Student: The target is a bacterial Fis family transcriptional regulator.

Target sequence: MRKTDKKRENALRTVLTDVCEIAQREYRGFEWLTHLVNYENFPRSLKIICIFNTNADLEQADTSALSELIRENLASIEVKIKDINQHVRFDTEEMCEYENNGKWNERLQ

Starting antibody Fv: VH: QVQLQQSGPRLVRPSQTLSLTCAISGDSITDFLASWSWIRQSPSRGLEWLGRTYYHNYWENEYAVSVKSRITVNPDTSRNQFTLQLNSVTPEDTALYYCARLDNSAPRQEGAYWGQGTLVTVSS VL: QSALTQPASVSGSPGQSITISCTGTSSDVGSRAVFTWYQQHPDKAPKVLLYYNSRRGSGVSSRFSGSKSGNTASLTISGLQAEDQADYHCSSYLGDGTLVFGGGTKLTVL

Backbone model:
């Protein structure tokens, strides 16, 4: 990874940690998030995966508000996203257990 | 489930290279949710993180400033293992060395699995 | 000069509650620091007790709880038991992505 990509990766980790902290406080059942990125196609390739505990918790969450929180935090580190809905996905531990025996590495490929 | 098995010499002479291997079972070294670290422990310094490798579309390495000039952590995907190389060792590098799987998701959570530890003595 | 400072030792009697502190002592540990706590018995590798300041690791008793105020994290053990006698370590990531540990705290159960 290039030096500039490493700086960008560290910045992403910092702001997405802030988002995760907020989401864990404000969204029932929010568990964790991760990001996937190919720096050869940035920011178009950036995906942010938000994981809730149960399908019921996710169904009741204001995912539009959470997506907007993510967009604002990305903008704070000069990552400007036109359509945040193309970059944020939501999933659950419950569904990963049902479909993938809890193996996130398999599910998120 | 995830298990880390360490191997390597327990005695290394000053100025030589310390080399240790950590074999992984129950997970893949390319698991993007994981990072693969070396951590050492000594009475004088306690626990000290040395560095890590992880796969996130590309292999990445990060090293502690104190050892950055001497350390290399290398993945081996064909054997599902990773290595520590620490060059130009001195007796101050005598420590109990651990490999560990640390969580690579946000927040920086510590879902950790540790190897059994290898006591390495640097002495002439 | 460690970035994280812990007391060298603490002690308590069975049934009591004790608290171990971990304080960021350099500008590299900001108010957004996220702390992890490990328990280590003799001749064993460290085991995660708490991550993200207060979340318990798998199989960890509810007697272990954590909190954070500013750049100081606290691990509280209630209902102290003989098997709690161990070393306790805190860790946090610095802003550059590197991981640091506190010096460790030896807990003696009397």
């Amino acid at each position: 990874m290039r030096k500039t990509d490493k700086k960008r990766e560290n910045a992403l980790r910092t702001v997405l940690t802030d988002v995760c902290e907020i989401a864990q406080r404000e969204y029932r059942g929010f568990e964790w998030l991760t990001h996937l990125v190919n720096y050869e196609n940035f920011p178009r390739s950036l995906k942010i995966i938000c994981i809730f505990n149960t399908n019921a918790d996710l169904e009741q969450a204001d995912t539009s508000a959470l997506s907007e929180l993510i967009r604002e935090n990305l903008a704070s580190i000069e990552v400007k996203i036109k359509d945040i809905n193309q970059h944020v996905r939501f999933d659950t531990e419950e569904m990963c257990e049902y479909e993938n025996n809890g193996k996130w590495n398999e599910r998120l490929q | 489930q995830v298990q880390l098995q360490q191997s390597g010499p327990r005695l290394v002479r000053p100025s030589q290279t310390l080399s240790l291997t950590c074999a992984i079972s129950g997970d893949s070294i390319t698991d993007f949710l994981a990072s693969w670290s070396w951590i050492r422990q000594s009475p004088s310094r306690g626990l000290e993180w040395l560095g890590r490798t992880y796969y996130h579309n590309y292999w990445e390495n990060e090293y502690a400033v104190s050892v950055k000039s001497r350390i290399t952590v290398n993945p081996d995907t064909s054997r599902n293992q990773f290595t520590l190389q620490l060059n130009s060792v001195t007796p101050e590098d005598t420590a109990l060395y651990y490999c560990a799987r640390l969580d690579n998701s946000a927040p920086r959570q510590e879902g950790a699995y540790w190897g059994q530890g290898t006591l390495v003595t640097v002495s002439s | 000069q460690s970035a994280l400072t812990q007391p060298a030792s603490v002690s308590g009697s069975p049934g009591q509650s004790i608290t171990i502190s971990c304080t960021g002592t350099s500008s590299d540990v900001g108010s957004r620091a996220v702390f992890t706590w490990y328990q280590q018995h003799p001749d064993k590798a460290p085991k995660v007790l708490l991550y993200y300041n207060s979340r318990r690791g798998s199989g960890v008793s509810s007697r272990f709880s954590g909190s954070k105020s500013g750049n100081t994290a606290s691990l509280t053990i209630s209902g102290l038991q003989a098997e709690d006698q161990a070393d306790y370590h805190c860790s946090s990531y610095l802003g550059d992505g590197t991981l640091v540990f506190g010096g460790g705290t030896k807990l003696t159960v009397l």

Tutor: Every structure and outcome here is predicted, and none is measured.

Student: Numbering sequentially along the binder's heavy chain (HC) and light chain (LC), what does HC A106K in CDR-H3 do?

Tutor: The modelled interface deteriorates sharply. HC Ala106 rests against target Leu33, but with lysine the antibody cannot be placed reliably. A charge may be unwelcome beside that hydrophobic residue.

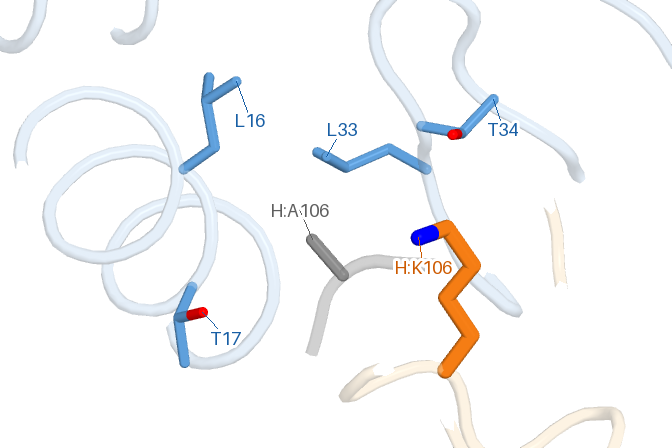
HC A106K is overlaid on the parent's pose, with the old side chain gray, the new one orange, and target Leu16, Thr17, Leu33 and Thr34 blue. Each close-up shows one of several predicted models, with close polar atoms joined by dashes; only those that persist from model to model count as bonds in the text.

Student: What about HC L33Y in CDR-H1?

Tutor: Predicted affinity is much lower. HC Leu33 nestles against target Trp32, Thr34 and Trp104, whereas the tyrosine design has no dependable binding geometry. The larger, more polar ring probably fits poorly there.

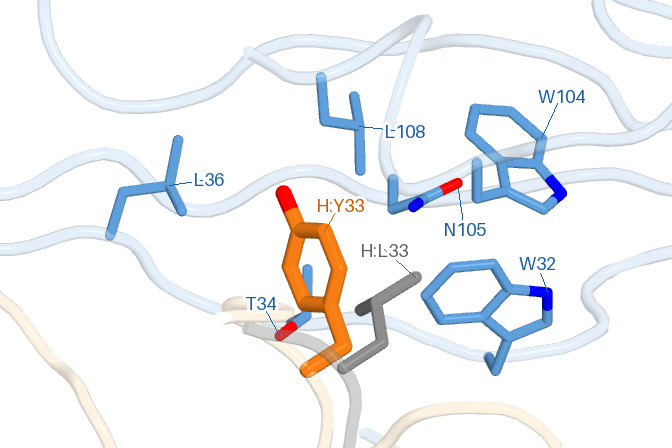
HC L33Y is shown with target Trp32, Thr34 and Trp104.

Student: And its neighbour, HC F32H?

Tutor: Predicted affinity is about the same, so the parent sequence stays. HC Phe32 touches target Leu36, Asn105 and Leu108. Histidine keeps both leucine contacts and HC Leu33 also reaches Leu108, which may offset a lost hydrogen bond between HC Tyr58 and target Asn38.

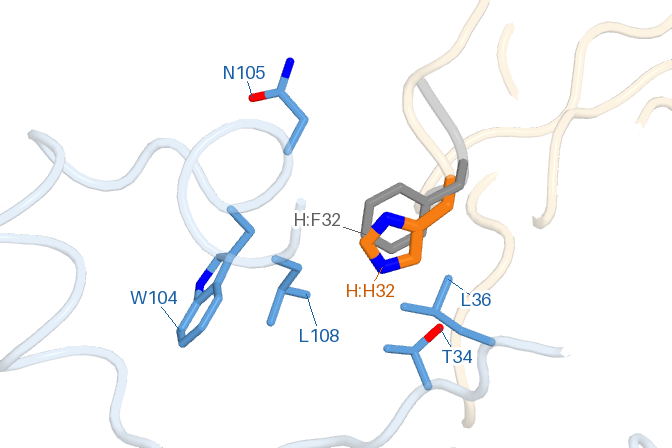
HC F32H is shown with target Leu36, Asn105 and Leu108.

Student: How does LC R55H in CDR-L2 fare?

Tutor: The modelled interface holds level, and the substitution is not kept. Both side chains lie against target Gln24, with histidine adding a hydrogen bond. Arginine's charge seems unnecessary beside this neutral amide.

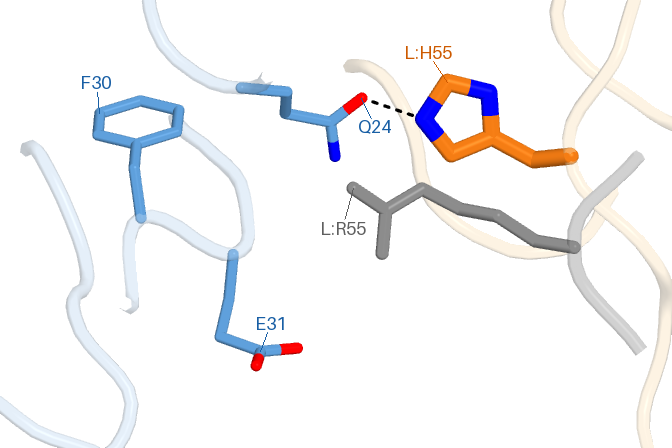
LC R55H appears with target Gln24, Phe30 and Glu31.

Student: And LC R32L in CDR-L1?

Tutor: It is a comparable predicted binder, so the parent sequence stands. LC Arg32 forms a salt bridge with target Asp18, while leucine only grazes target Thr14 and Thr17. The bridge apparently contributes little, as is common when water competes for the charges.

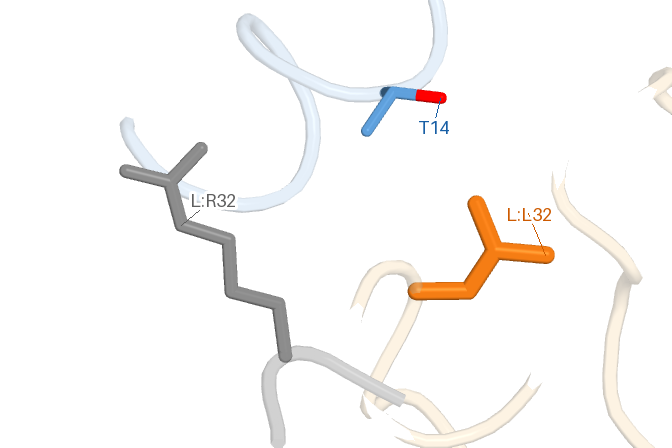
LC R32L appears near target Thr14, with the parent overlaid on the new pose.

Student: What happens with HC A106Y?

Tutor: The modelled interface improves greatly, and this design becomes the parent sequence. Where alanine touches only target Leu33, tyrosine contacts target Arg13, Leu16, Thr17, Cys20, Leu33, Thr34 and His35. It also makes a hydrogen bond to His35 and a backbone-to-backbone one with Leu33. The ring appears to fill a space between a target helix and strand, burying hydrophobic surface without the charge that lysine brings.

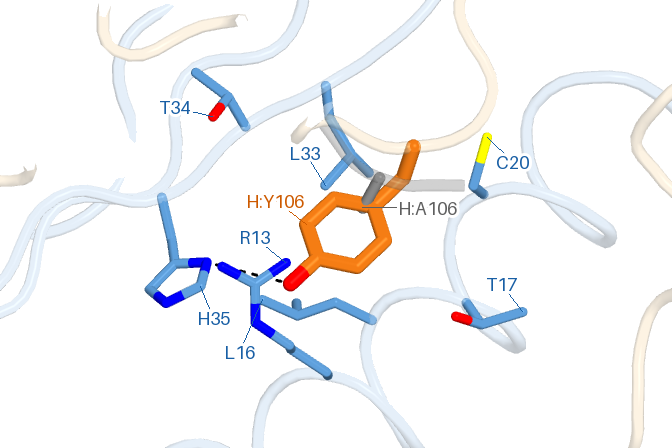
HC A106Y is shown among target Arg13, Leu16, Thr17, Cys20, Leu33, Thr34 and His35.

Student: What does HC Y58W in CDR-H2 do?

Tutor: It gives a poorer predicted binder and is dropped. In the current parent sequence, HC Tyr58 lies against target Met1 and Asn38. Tryptophan keeps Met1 but trades Asn38 for target Tyr39. The bulkier ring may suit this rather polar stretch less well, even though HC Glu60 gains a salt bridge to target Lys6.

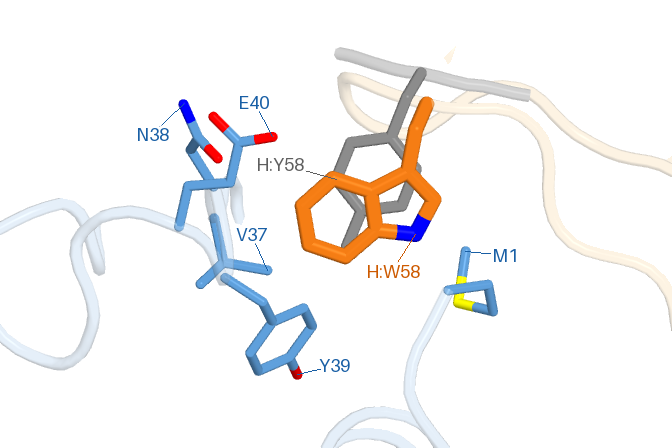
HC Y58W appears with target Met1, Asn38 and Tyr39.

Student: How about HC N61D + HC R108Y, in CDR-H2 and CDR-H3?

Tutor: Predicted affinity is far lower, so neither is kept. HC Asp61 retains asparagine's backbone hydrogen bond to target Lys6 and adds a salt bridge to it. At HC 108, neither arginine nor tyrosine touches the target consistently. These contacts do not explain the loss, and neither substitution can be singled out.

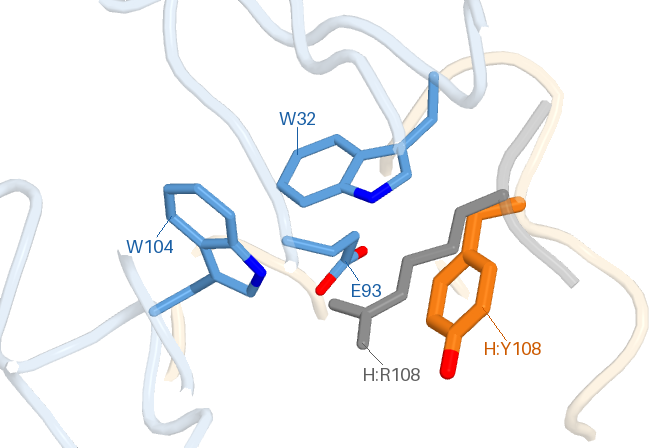
HC R108Y is shown with target Trp32, Glu93 and Trp104.

Student: And HC Y58R?

Tutor: Predicted affinity is higher, and the substitution joins HC A106Y in the parent sequence. Arginine exchanges tyrosine's contacts with target Met1 and Asn38 for a salt bridge to target Glu40, while HC Glu60 gains a hydrogen bond to the Met1 backbone. A flexible, positive side chain seems to suit this spot better than either aromatic ring.

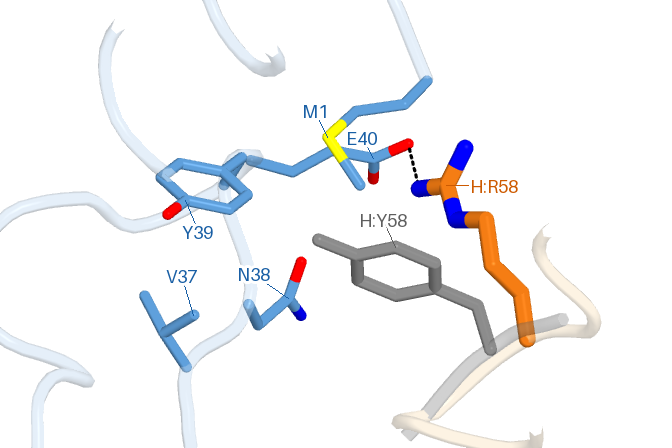
HC Y58R appears with target Met1, Asn38 and Glu40.

Student: What comes of HC E60D in CDR-H2 + HC Y106Q?

Tutor: The design is a much poorer predicted binder and is set aside. Glutamine keeps the backbone bond with target Leu33, still touches target Cys20 and hydrogen-bonds to target Thr17, but loses tyrosine's contacts with target Arg13, Leu16, Thr34 and His35. HC Asp60 swaps the hydrogen bond to target Met1 for a salt bridge to target Lys6. HC Tyr54 and HC Glu62 also lose their bonds to Arg13. Removing the ring is a plausible cause, though the paired substitutions leave that unproven.

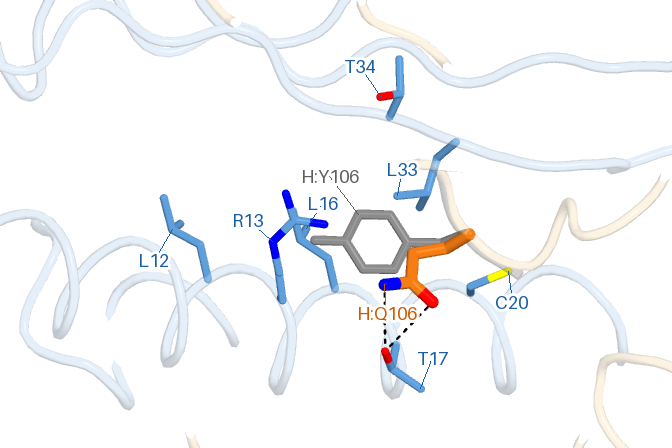
HC Y106Q is shown with target Arg13, Leu16, Thr17, Cys20 and Leu33.

Student: What about HC F32Y + LC G97K, the latter in CDR-L3?

Tutor: The modelled interface deteriorates badly, leaving the parent sequence in place. HC Tyr32 holds on to target Leu36 but loses target Asn105 and Leu108. LC Gly97 skims target Asn10 and Arg13, and lysine skims only Asn10. Elsewhere, LC Val34 loses its contact with target Thr17, and LC Tyr52 its hydrogen bond to that residue's backbone. Either substitution, or both, could be unsettling the fit.

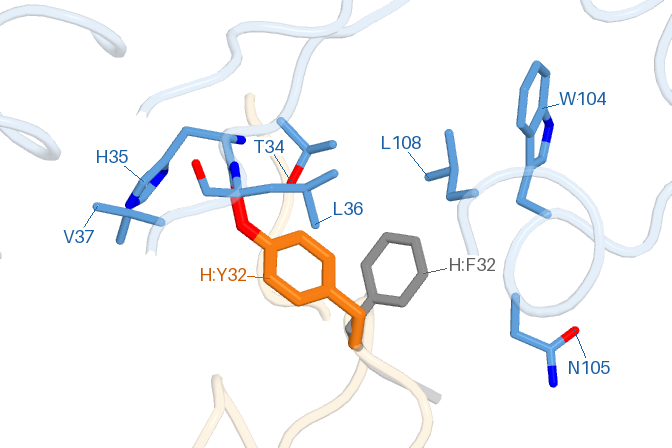
HC F32Y appears with target Leu36, Asn105 and Leu108.

Student: And HC F32L alone?

Tutor: Predicted affinity hardly changes, and phenylalanine stays. Leucine gives up target Leu36 and Asn105 but retains target Leu108, which HC Leu33 now touches too. Histidine also retains Leu108 while the tyrosine design loses it, hinting that this contact matters more than the particular side chain.

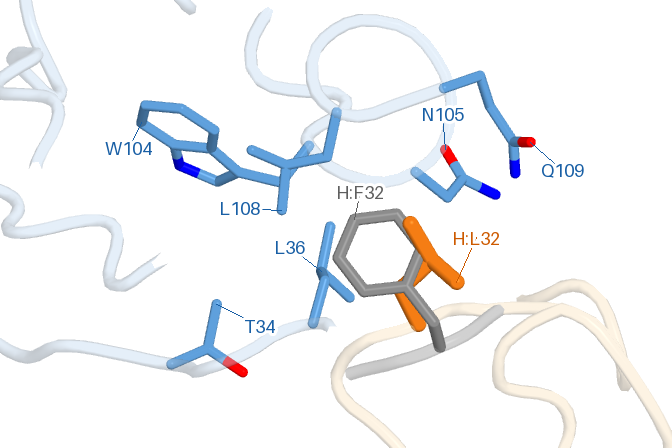
HC F32L is drawn with target Leu36, Asn105 and Leu108.

Student: How does HC L33Y + HC P107S fare?

Tutor: It is a far poorer predicted binder and is not carried forward. In the parent sequence, HC Pro107 in CDR-H3 sits against target Cys20, Gln24 and Trp32, and HC Leu33 shares Trp32. With both replaced, no reliable arrangement of the complex emerges. Since HC L33Y alone does similar harm to the starting design, serine's part is unclear.

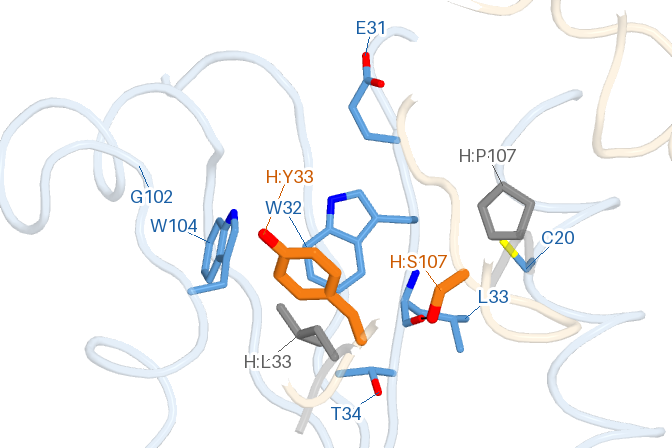
HC L33Y + HC P107S is shown with target Cys20, Trp32, Thr34 and Trp104.

Student: What does HC L33Y do by itself in the current parent sequence?

Tutor: Again predicted affinity is much lower, so leucine remains. This time the tyrosine can be located: it leaves leucine's partners, target Trp32, Thr34 and Trp104, for target Asn105 and Leu108. HC Asp31 loses its contact with Asn105. This supports the idea that the ring cannot occupy leucine's niche, even with HC Tyr106 present.

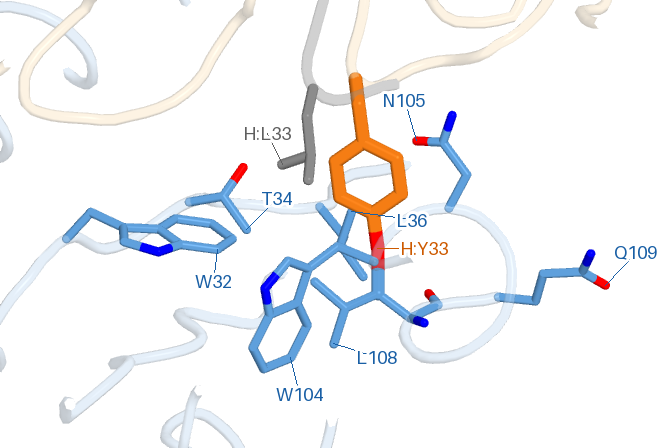
HC L33Y appears with target Trp32, Thr34, Trp104, Asn105 and Leu108.

Student: What about HC S28N in CDR-H1?

Tutor: This is a better predicted binder and becomes the parent sequence. Neither serine nor asparagine makes a lasting contact with the target, so the contacts offer no explanation. An effect on loop shape is only a possibility.

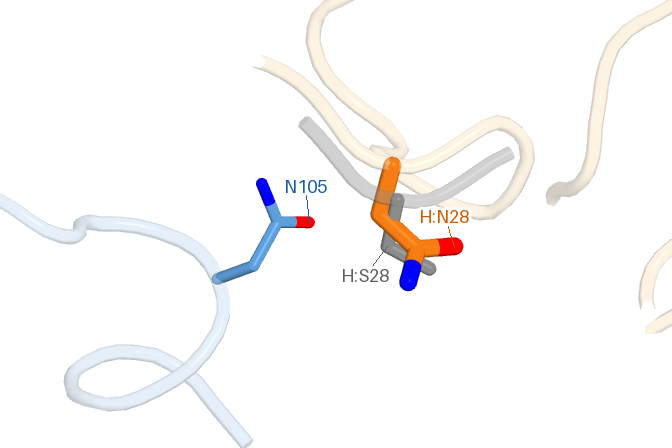
HC S28N is drawn with target Asn105.

Student: And HC S105N + HC E110K, both in CDR-H3?

Tutor: The modelled interface improves, and both are kept. HC Asn105 lies against target Trp32, as serine does. HC Glu110 has no consistent target contact, whereas lysine just brushes target Glu31. Reversing the charge near that acidic residue may help, but the contact is faint and the two effects cannot be separated.

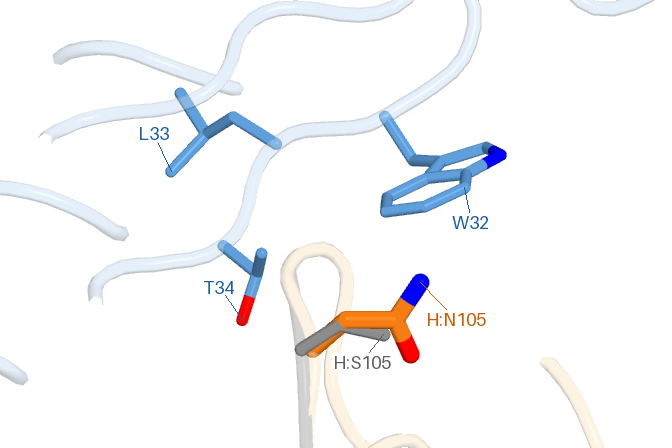
HC S105N appears with target Trp32, Leu33 and Thr34.

Student: Which design is best overall?

Tutor: The one carrying HC S28N + HC Y58R + HC S105N + HC A106Y + HC E110K. Its predicted affinity is far higher than that of the starting design, and its interface is modelled with confidence.

Final sequence: VH: QVQLQQSGPRLVRPSQTLSLTCAISGDNITDFLASWSWIRQSPSRGLEWLGRTYYHNRWENEYAVSVKSRITVNPDTSRNQFTLQLNSVTPEDTALYYCARLDNNYPRQKGAYWGQGTLVTVSS VL: QSALTQPASVSGSPGQSITISCTGTSSDVGSRAVFTWYQQHPDKAPKVLLYYNSRRGSGVSSRFSGSKSGNTASLTISGLQAEDQADYHCSSYLGDGTLVFGGGTKLTVL

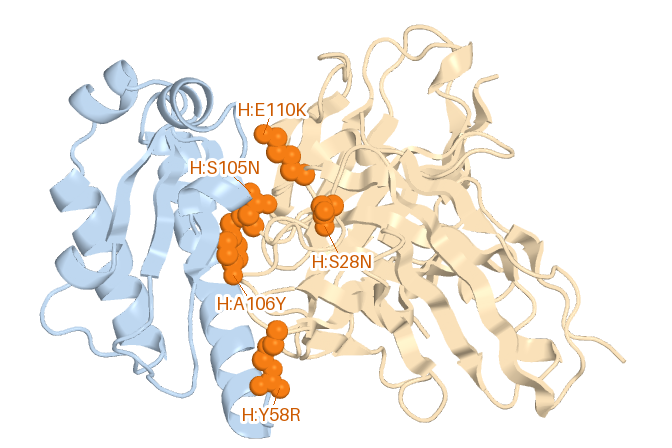
The whole final complex shows the target in pale blue and the binder in pale orange, with side chains that differ from the start as orange spheres.

Student: What does this target want from a binder?

Tutor: Above all, the predictions favor tyrosine at HC 106, spanning the target helix around Thr17 and the strand around Leu33. They also favor a compact, hydrophobic leucine at HC 33 against target Trp32 and Trp104, with HC Asn105 and HC Pro107 also meeting Trp32. Around this core, HC Tyr54 and HC Glu62 make polar bonds to target Arg13, and LC Tyr52 lies along the helix.

Arginine is preferred at HC 58, although its salt bridge is not evident in the final complex. Asparagine at HC 28 is favored too, as is HC Lys110 together with HC Asn105. HC 32 tolerates histidine or leucine, and LC 32 and LC 55 can each do without arginine.

The predictions argue against lysine at HC 106, tyrosine at HC 33 and tryptophan at HC 58. They also disfavor HC N61D + HC R108Y, HC E60D + HC Y106Q and HC F32Y + LC G97K, though only as pairs.